# Fitting a nanobody to the helical surface of RecF

How do you grip a surface where positive charges sit beside oily side chains? Covering nonpolar groups tends to pay, while burying a charge without a partner tends to cost. This largely helical site on RecF, a DNA replication and repair protein from Pseudoalteromonas atlantica, presents both.

Target sequence: MKLDSVQIRNLRNLQHVTFKPSHGVNFILGINGSGKSSILEAIHYLGFGRSFRTSKHKNVIQNEQESFTVFCECLEDSTTQRLGLSRSINDTVSVSINGIKGNKVSDLVSLLPVQIFTPQSSDILLGAPKLRRKYIDWCLFHVEHSFLTCSNAYSRLLKHNNALCRKQQVGYANPQRVYWTDLLAQYGSELTEFRNAMMTRLIPLITSNLAQFLPEFCVEISYYRGWEKGLELNEALTKSADRDYKNGYISVGPHKADVRFKISGKPAQEVLSRGQLRMLVAALQLATTQCLMSYTQKTCIFLLDDVGAELDAAKREVFIDRLLESNTQLFVTAIEEHQLEFIDKYQNKKMFHVEHGQVREES

Starting nanobody (VHH): EVQLVESGGGLVQPGRSLTLSCAASGFTFNEYDYNWYRQAPGKQRELVAFIIGDSTLYEDSVKGRFTISRDNAKNSIYLQMNSLRPEDTALYYCAAETFTFQKGEVSTDYWGQGTQVTVSS

Computed backbone of the complex, before any changes:
Amino acid sequence: MKLDSVQIRNLRNLQHVTFKPSHGVNFILGINGSGKSSILEAIHYLGFGRSFRTSKHKNVIQNEQESFTVFCECLEDSTTQRLGLSRSINDTVSVSINGIKGNKVSDLVSLLPVQIFTPQSSDILLGAPKLRRKYIDWCLFHVEHSFLTCSNAYSRLLKHNNALCRKQQVGYANPQRVYWTDLLAQYGSELTEFRNAMMTRLIPLITSNLAQFLPEFCVEISYYRGWEKGLELNEALTKSADRDYKNGYISVGPHKADVRFKISGKPAQEVLSRGQLRMLVAALQLATTQCLMSYTQKTCIFLLDDVGAELDAAKREVFIDRLLESNTQLFVTAIEEHQLEFIDKYQNKKMFHVEHGQVREES
Amino acid sequence: EVQLVESGGGLVQPGRSLTLSCAASGFTFNEYDYNWYRQAPGKQRELVAFIIGDSTLYEDSVKGRFTISRDNAKNSIYLQMNSLRPEDTALYYCAAETFTFQKGEVSTDYWGQGTQVTVSS
């Protein structure tokens, strides 16, 4: 879906903001503290059910307000959709889809594929494997309709199996533990099959994008499934059982998976500069956008926060061009207009100026 | 306020049936997944049944005897317990849980106070 209109109420310094974005690219100009990132946070909230800036919902609600609300109208296959999310101080979440309340957050999020590129996006490469698993899983969530149920079941079984490990009962031979471990293996194997298939789709796309963004490097991409090669997951769980029981957690499985990026046998994060790492992240996020379009025909909403600080002018232009070729609706923040001098070539664009939490469309 | 209130517990003879109910209030019922847990005297709390959308999973000792269900119109979750055994004696809790796909993690956000089930002759 592409956003036709956005209304934001009581979100940080945005008391009441309404604007009608272009289906192409939307440039949002303002000084630091004006509210430009808060506009992206509102759109992000529709696509993720949470903030990219804070884990605490109270920090998103405007001072002295009881709640914030984000509302949008979207176009899907010539049909207008009306989507809304409200979150209160007492952590009550309300989701509205076409005037009907009582929807799950996952119902809303599945309708609006959103990605974000921020100054912190290099954490995908520099951070823990969990961030790289989230990268794959975002794409799976939007492409594979049964992924959410499988991932949810695996996570619940993992939590339960970890609790059994902490009870310090006799090891793997306990029949109750064997039962729950076998279920963990079944769902873990299915989850791994989803991820293997997704990586097979993503690697060619990432490689193609890297030829344009980092032509001087050959980046080797591999997937570690979370346990040793040559074993079924139930065999690996059996092999680790005594250690897991002693240590109080399950040490093998898809929750230990990782995506590895190497250049000449070394981790890419040890070879690449900060600017080059940002280009690798851009290539990754372009690949998931391309995958989404290719397999689902869904439009991705893509948020570029502080593009002037993160990418040089040539790289900004290339990244934006490639995202637009993938039928992406773009929202790009910048401090200064000169950071966007290439924008005159885009036909389907809008400019917005943000000052003191107010948004003005440039005529 | 957010509340989960269990009811329907009691003293029953072996082989009989009970239906437990869990009423949810003060939050968006459909946002959560709901599970039943139990805690027998002197033991730790254990998972009895999952319900995730249309999918259900059961602890091995209750499979085929217990059925979890939800009624979205009544904001309620049920546990039908058939062919009760003395080892089913426990304090039964419902829990409201969320799965955050961005984290790949489950959180238990709310617990009920529990309802006692005692199976004895």
């Amino acid at each position: 879906m592409k956003l036709d209109s956005v209304q934001i109420r009581n979100l940080r310094n945005l008391q009441h903001v309404t604007f009608k974005p272009s289906h192409g690219v939307n440039f949002i100009l303002g000084i630091n503290g004006s509210g430009k990132s808060s506009i992206l946070e509102a759109i992000h909230y529709l696509g993720f059910g949470r903030s990219f800036r804070t884990s605490k919902h109270k920090n998103v609600i405007q001072n002295e307000q009881e709640s914030f609300t984000v509302f949008c109208e979207c176009l899907e296959d010539s049909t207008t959709q009306r989507l809304g999310l409200s979150r209160s101080i007492n952590d009550t979440v309300s989701v509205s889809i076409n005037g009907i309340k009582g929807n799950k957050v996952s119902d809303l999020v599945s309708l609006l594929p959103v990605q974000i590129f921020t100054p912190q996006s290099s954490d995908i490469l520099l951070g823990a494997p969990k961030l790289r698993r989230k990268y794959i899983d975002w794409c799976l969530f939007h492409v594979e309709h049964s992924f959410l149920t499988c991932s949810n079941a695996y996570s619940r079984l993992l939590k339960h199996n970890n609790a059994l490990c902490r009870k310090q009962q006799v090891g793997y031979a306990n029949p109750q533990r064997v039962y729950w471990t076998d279920l963990l293996a079944q769902y873990g194997s299915e989850l791994t099959e989803f991820r293997n298939a997704m990586m097979t789709r993503l690697i060619p796309l990432i490689t193609s994008n890297l030829a344009q963004f980092l032509p001087e490097f050959c980046v080797e991409i591999s997937y570690y499934r979370g346990w040793e090669k040559g074993l079924e997951l139930n065999e690996a769980l059996t092999k680790s059982a005594d250690r897991d029981y002693k240590n109080g957690y399950i040490s093998v499985g898809p929750h230990k998976a990782d995506v590895r990026f190497k250049i000449s046998g070394k981790p890419a994060q040890e070879v690449l500069s900060r600017g080059q790492l940002r280009m690798l992240v851009a290539a990754l996020q372009l690949a998931t956008t391309q995958c989404l379009m290719s397999y689902t025909q869904k439009t991705c909403i893509f948020l570029l926060d502080d593009v002037g600080a993160e990418l040089d002018a040539a790289k900004r232009e290339v990244f934006i061009d490639r995202l637009l070729e993938s039928n992406t609706q773009l929202f790009v923040t910048a401090i200064e207009e000169h950071q966007l001098e290439f924008i005159d070539k885009y036909q389907n664009k809008k400019m917005f100026h943000v000052e003191h939490g107010q948004v003005r469309e440039e005529s | 306020e957010v509340q989960l209130v269990e009811s329907g517990g009691g003293l029953v003879q072996p082989g009989r049936s009970l239906t437990l109910s869990c009423a949810a209030s003060g939050f968006t019922f459909n946002e959560y997944d709901y599970n039943w847990y139990r805690q027998a005297p002197g033991k730790q709390r254990e998972l009895v049944a999952f319900i995730i959308g249309d999918s259900t999973l059961y602890e091995d000792s209750v499979k085929g005897r217990f059925t979890i269900s939800r009624d979205n119109a009544k904001n309620s979750i049920y546990l039908q317990m058939n062919s009760l055994r003395p080892e089913d004696t426990a304090l039964y809790y419902c829990a409201a849980e969320t799965f955050t796909f961005q984290k790949g993690e489950v959180s238990t956000d709310y617990w009920g106070q529990g309802t006692q089930v005692t199976v004895s002759s």

All structures and changes in binding here are computational predictions, and none has been checked by experiment. Residues are numbered sequentially along each chain, without an antibody numbering scheme.

## D to Y at position 33

Will D to Y at position 33 let the binder engage the target more strongly?

Result: No, it is predicted to bind less strongly. In CDR1, D33 forms a salt bridge with target R156 and a hydrogen bond with target N152. Tyrosine removes the charge and adds bulk, either of which could hurt, but the variant cannot be placed reliably. The start remains the running best.

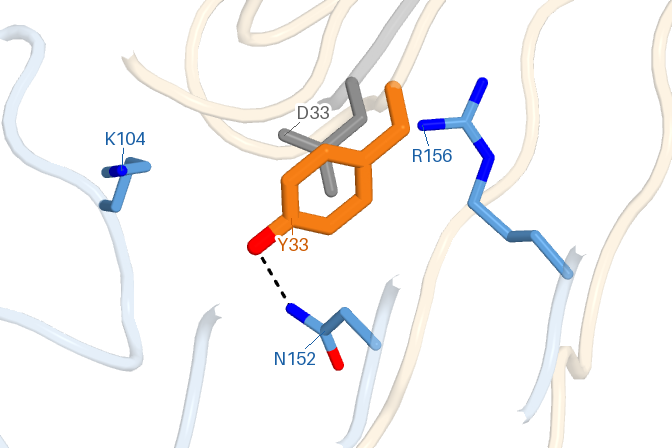
D to Y at position 33, with the old side chain gray, the new one orange and target K104, N152 and R156 blue. The close-ups each come from a single predicted structure, whose polar contacts are dashed; the discussion ignores those that don't recur across predictions.

## K to T at position 103

Does K to T at position 103 retain, exceed or fall short of the running best's binding?

Result: It exceeds it in the prediction and is carried forward. Both side chains at this CDR3 position only graze target R50, K130 and K134, so contacts do not explain the gain. Removing a positive charge near these basic residues may ease repulsion.

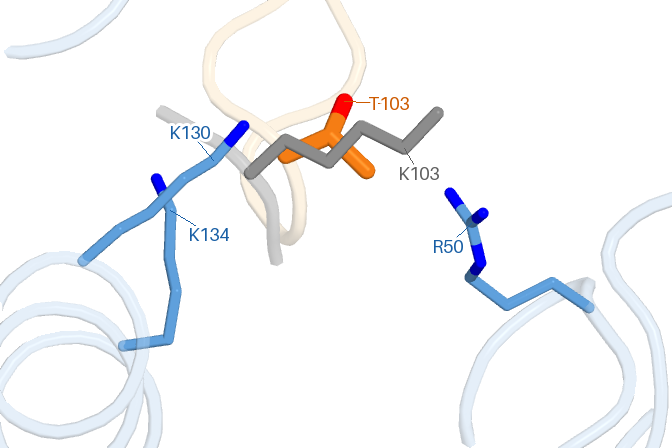
K to T at position 103, beside target R50, K130 and K134.

## F to N at position 101

Does F to N at position 101 improve complementarity at the interface?

Result: No, predicted binding worsens sharply. In CDR3, F101 rests against target F141 in a helix. Small, polar asparagine probably cannot replace that contact between rings, though its pose is uncertain. The binder keeps F101.

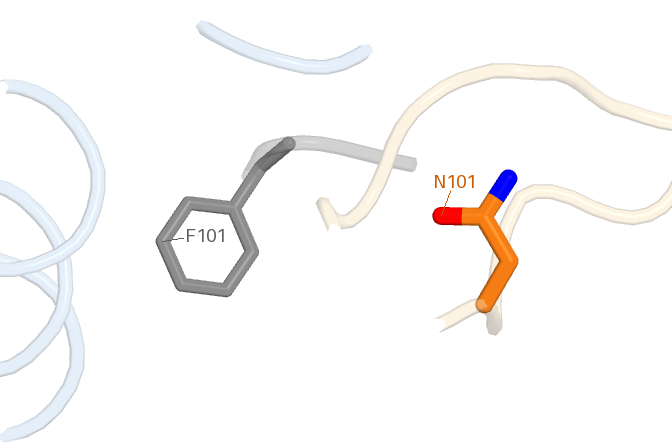
F to N at position 101, with the old binder overlaid on the new pose and no target residue near enough to draw.

## F to D at position 101

How does F to D at position 101 compare with the running best in affinity?

Result: It falls far short in the prediction and is dropped. Again the ring that meets target F141 is gone, and no dependable pose emerges. A negative charge seems a poor substitute for nonpolar contact, even on a site rich in lysine.

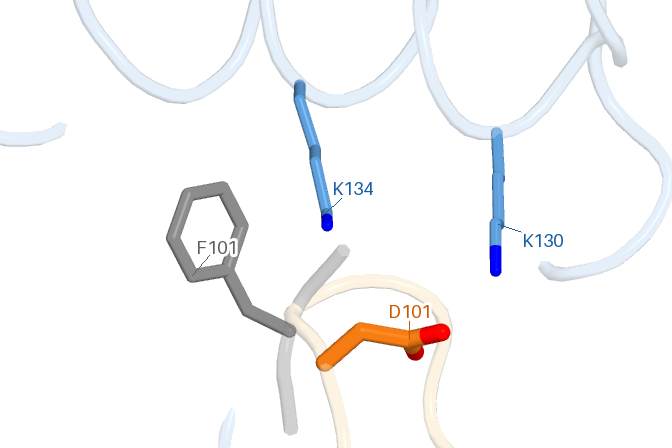
F to D at position 101, with the old binder overlaid on the new pose near target K130 and K134.

## F to W at position 101

What is the effect of F to W at position 101 on binding?

Result: Positive, as modelled. Tryptophan keeps the contact with target F141 and also reaches D137, W138, F147 and L148. Its larger ring system appears to fill this mostly hydrophobic patch better. Elsewhere, binder E31 gains contact with target K104 and a hydrogen bond to the backbone of target V105. This becomes the running best.

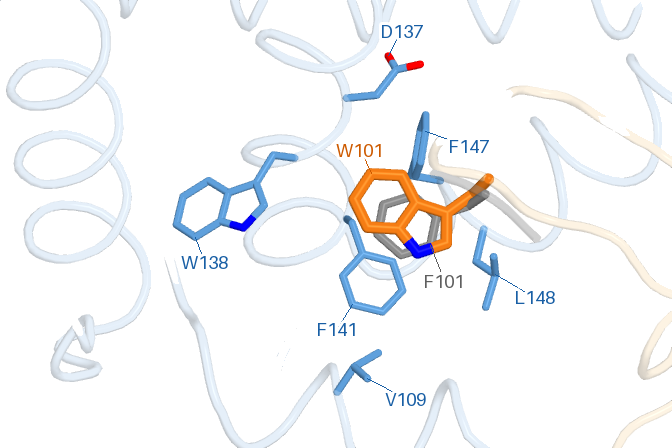
F to W at position 101, among target V109, D137, W138, F141, F147 and L148.

## D to W at position 33

Will D to W at position 33 give the binder a stronger hold?

Result: No, the predicted hold is far weaker, so D33 stays. The substitution removes the carboxylate that bonds with target N152 and R156, and leaves no trustworthy pose. Together with the tyrosine variant, this suggests that big aromatic rings do not suit this polar spot.

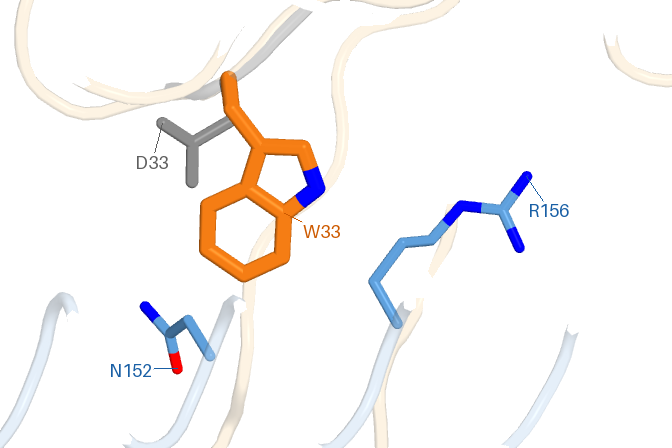
D to W at position 33, with the old binder overlaid on the new pose near target N152 and R156.

## F to S at position 99

Does F to S at position 99 match, beat or trail the running best?

Result: It roughly matches it in predicted binding and is not adopted. In CDR3, F99 lies along target L148, S151, N152 and S155, whereas serine only brushes target R156. The hydrogen bond from binder D33 to target N152 is lost, but the backbone of binder T100 bonds there instead. Such rearrangements may offset the missing ring.

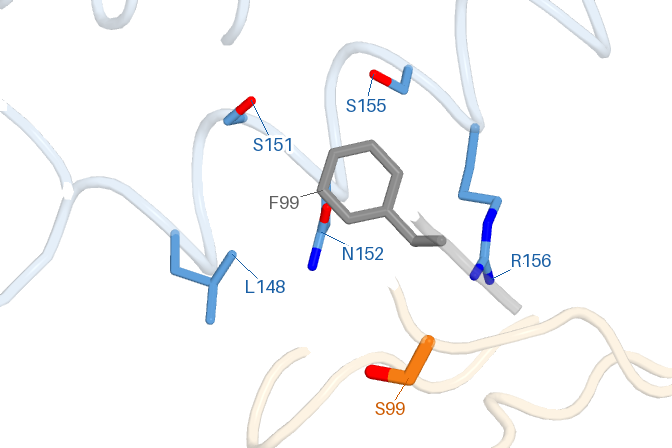
F to S at position 99, along target L148, S151, N152, S155 and R156.

## T to D at position 100

Does T to D at position 100 make the two surfaces more complementary?

Result: Yes, predicted binding improves. Threonine at this CDR3 position scarcely reaches R50 in a target loop, while aspartate forms a salt bridge with it. Binder Q102 also gains a hydrogen bond to that arginine. The charge pairing probably drives the gain, and D100 is carried forward.

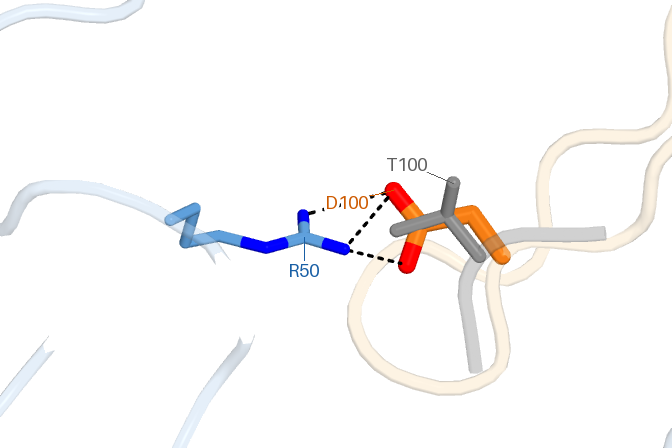
T to D at position 100, next to target R50.

## Y to V at position 58, V to W at 106 and T to E at 108

How does affinity compare after Y to V at position 58, V to W at position 106 and T to E at position 108?

Result: Predicted affinity stays close to that of the running best. In CDR2, position 58 bonds to target Y179 through its backbone, which valine preserves. In CDR3, W106 touches target S155, R156 and K159 just as valine does, while E108 loses threonine's hydrogen bond to K159. Binder D33 loses its bonds to target N152 and R156, and binder Y37 gains one to R156. Gains and losses may cancel, but the individual effects are unknown. None of these substitutions is kept.

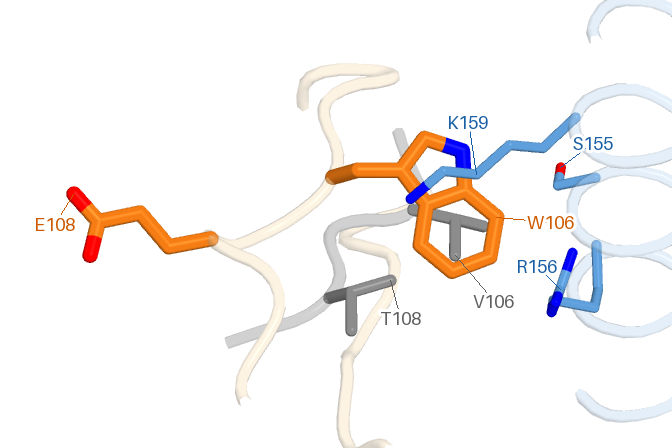
V to W at position 106 and T to E at position 108, with target S155, R156 and K159.

## N to G at position 35, T to W at 98 and T to W at 103

How do N to G at position 35, T to W at position 98 and T to W at position 103 affect binding?

Result: Positively, in the prediction. Where T103 meets only target K130, W103 spreads over K130, L131 and K134, and the hydrocarbon stems of lysines can make a good seat for a ring. Position 35 in CDR1 has no lasting target contact before or after, and position 98 in CDR3 goes from grazing target R156 to grazing R50. Binder E105 loses its salt bridge with target K130. No substitution can be credited alone, and all three enter the running best.

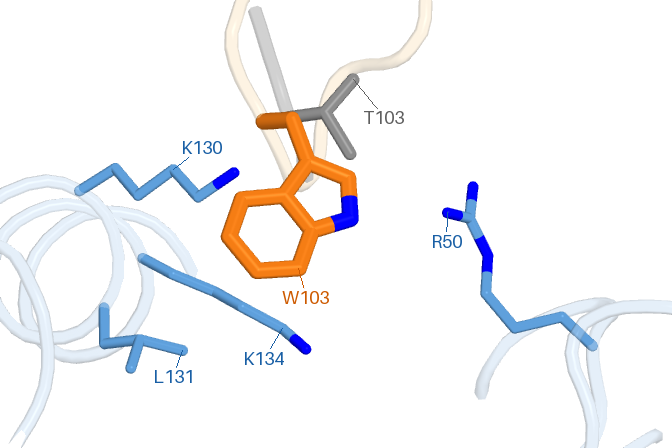
T to W at position 103, with target R50, K130, L131 and K134.

## F to E at position 50

Will F to E at position 50 let the binder engage RecF more strongly?

Result: No, less strongly, as computed. In CDR2, F50 leans on target R156. Glutamate keeps that contact, adding a salt bridge to it and a hydrogen bond to target H160. However, binder W101 loses touch with target W138 and L148. That loss, or the cost of stripping water from a charge, may outweigh the new bonds. The binder keeps F50.

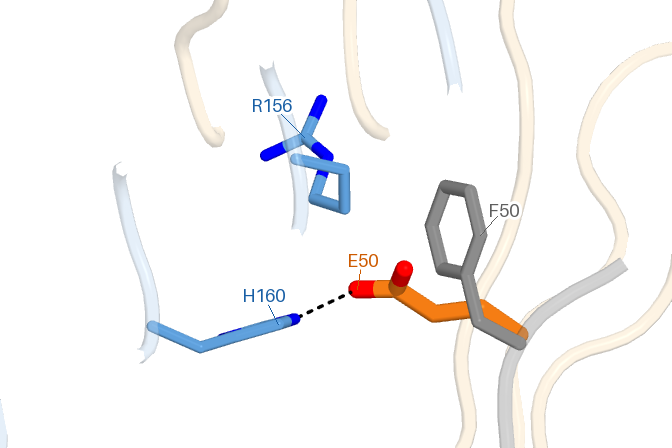
F to E at position 50, beside target R156 and H160.

## F to M at position 99

Does F to M at position 99 retain, exceed or fall short of the running best's binding?

Result: It falls far short in the prediction and is set aside. Methionine still touches target N152 and S155 but trades L148 and S151 for R156, and binder D33 loses its hydrogen bond to target N152. Since serine is tolerated here in an earlier design, losing the ring does not readily explain so large a drop.

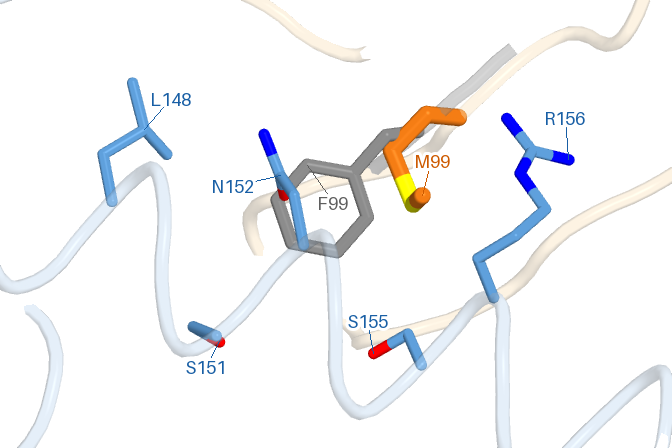
F to M at position 99, along target L148, S151, N152, S155 and R156.

## N to R at position 30

Does N to R at position 30 improve the fit to the target?

Result: No, predicted binding is essentially unchanged. Either residue at this CDR1 position forms a hydrogen bond to the backbone of G102 in a target loop, which may be why the swap matters little. The binder keeps N30.

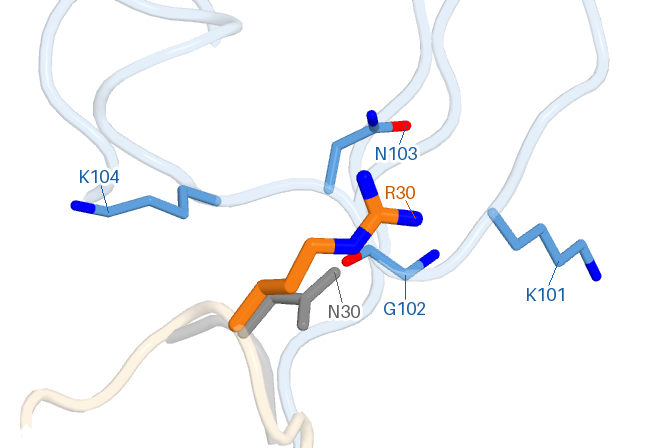
N to R at position 30, near target K101, G102, N103 and K104.

## F to R at position 99

How does F to R at position 99 compare with the running best in affinity?

Result: It matches it closely in the prediction and is not adopted. Arginine keeps contact with target N152 and S155, gives up L148 and S151, and brings a positive charge near target R156. Meanwhile, binder W101 exchanges target W138 and L148 for F48, including a hydrogen bond to its backbone. That may compensate, but the contacts do not settle why arginine is tolerated when methionine is not.

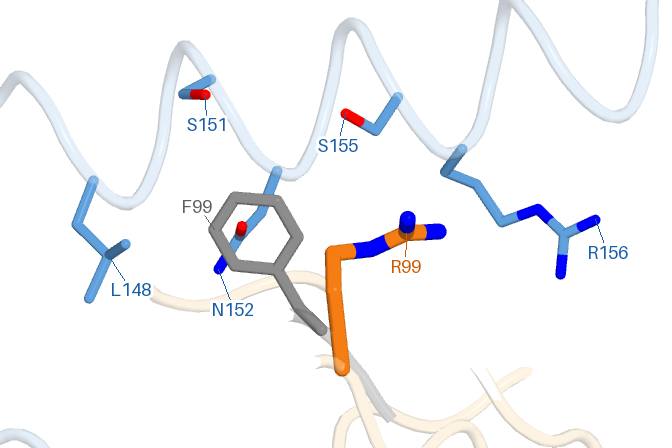
F to R at position 99, along target L148, S151, N152, S155 and R156.

## The final design and what RecF asks of a binder

The best design overall differs from the start by G35, W98, D100, W101 and W103. It is predicted to bind far better, with a confidently modelled interface.

Final sequence: EVQLVESGGGLVQPGRSLTLSCAASGFTFNEYDYGWYRQAPGKQRELVAFIIGDSTLYEDSVKGRFTISRDNAKNSIYLQMNSLRPEDTALYYCAAEWFDWQWGEVSTDYWGQGTQVTVSS

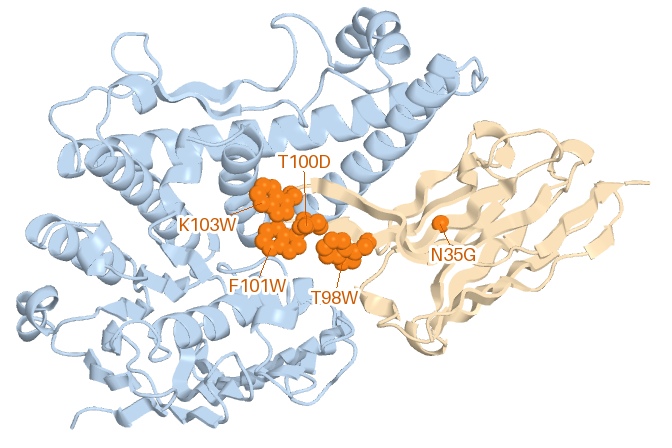
The whole final complex, with the target pale blue, the binder pale orange and side chains that differ from the start as orange spheres.

The predictions favor a CDR3 with a large aromatic at position 101, preferably tryptophan, against target W138, F141 and L148, and aspartate at 100 to pair with target R50. At binder position 103 they prefer threonine to lysine, and favor tryptophan when it comes with G35 and W98.

Along the target helix bearing N152 and R156, they favor keeping the binder's small, acidic D33 and nonpolar F50. Binder position 99 is less clear, tolerating serine or arginine but not methionine. The other choices to avoid are small polar or acidic residues at 101, bulky aromatics at 33, and glutamate at 50, even though it makes a salt bridge.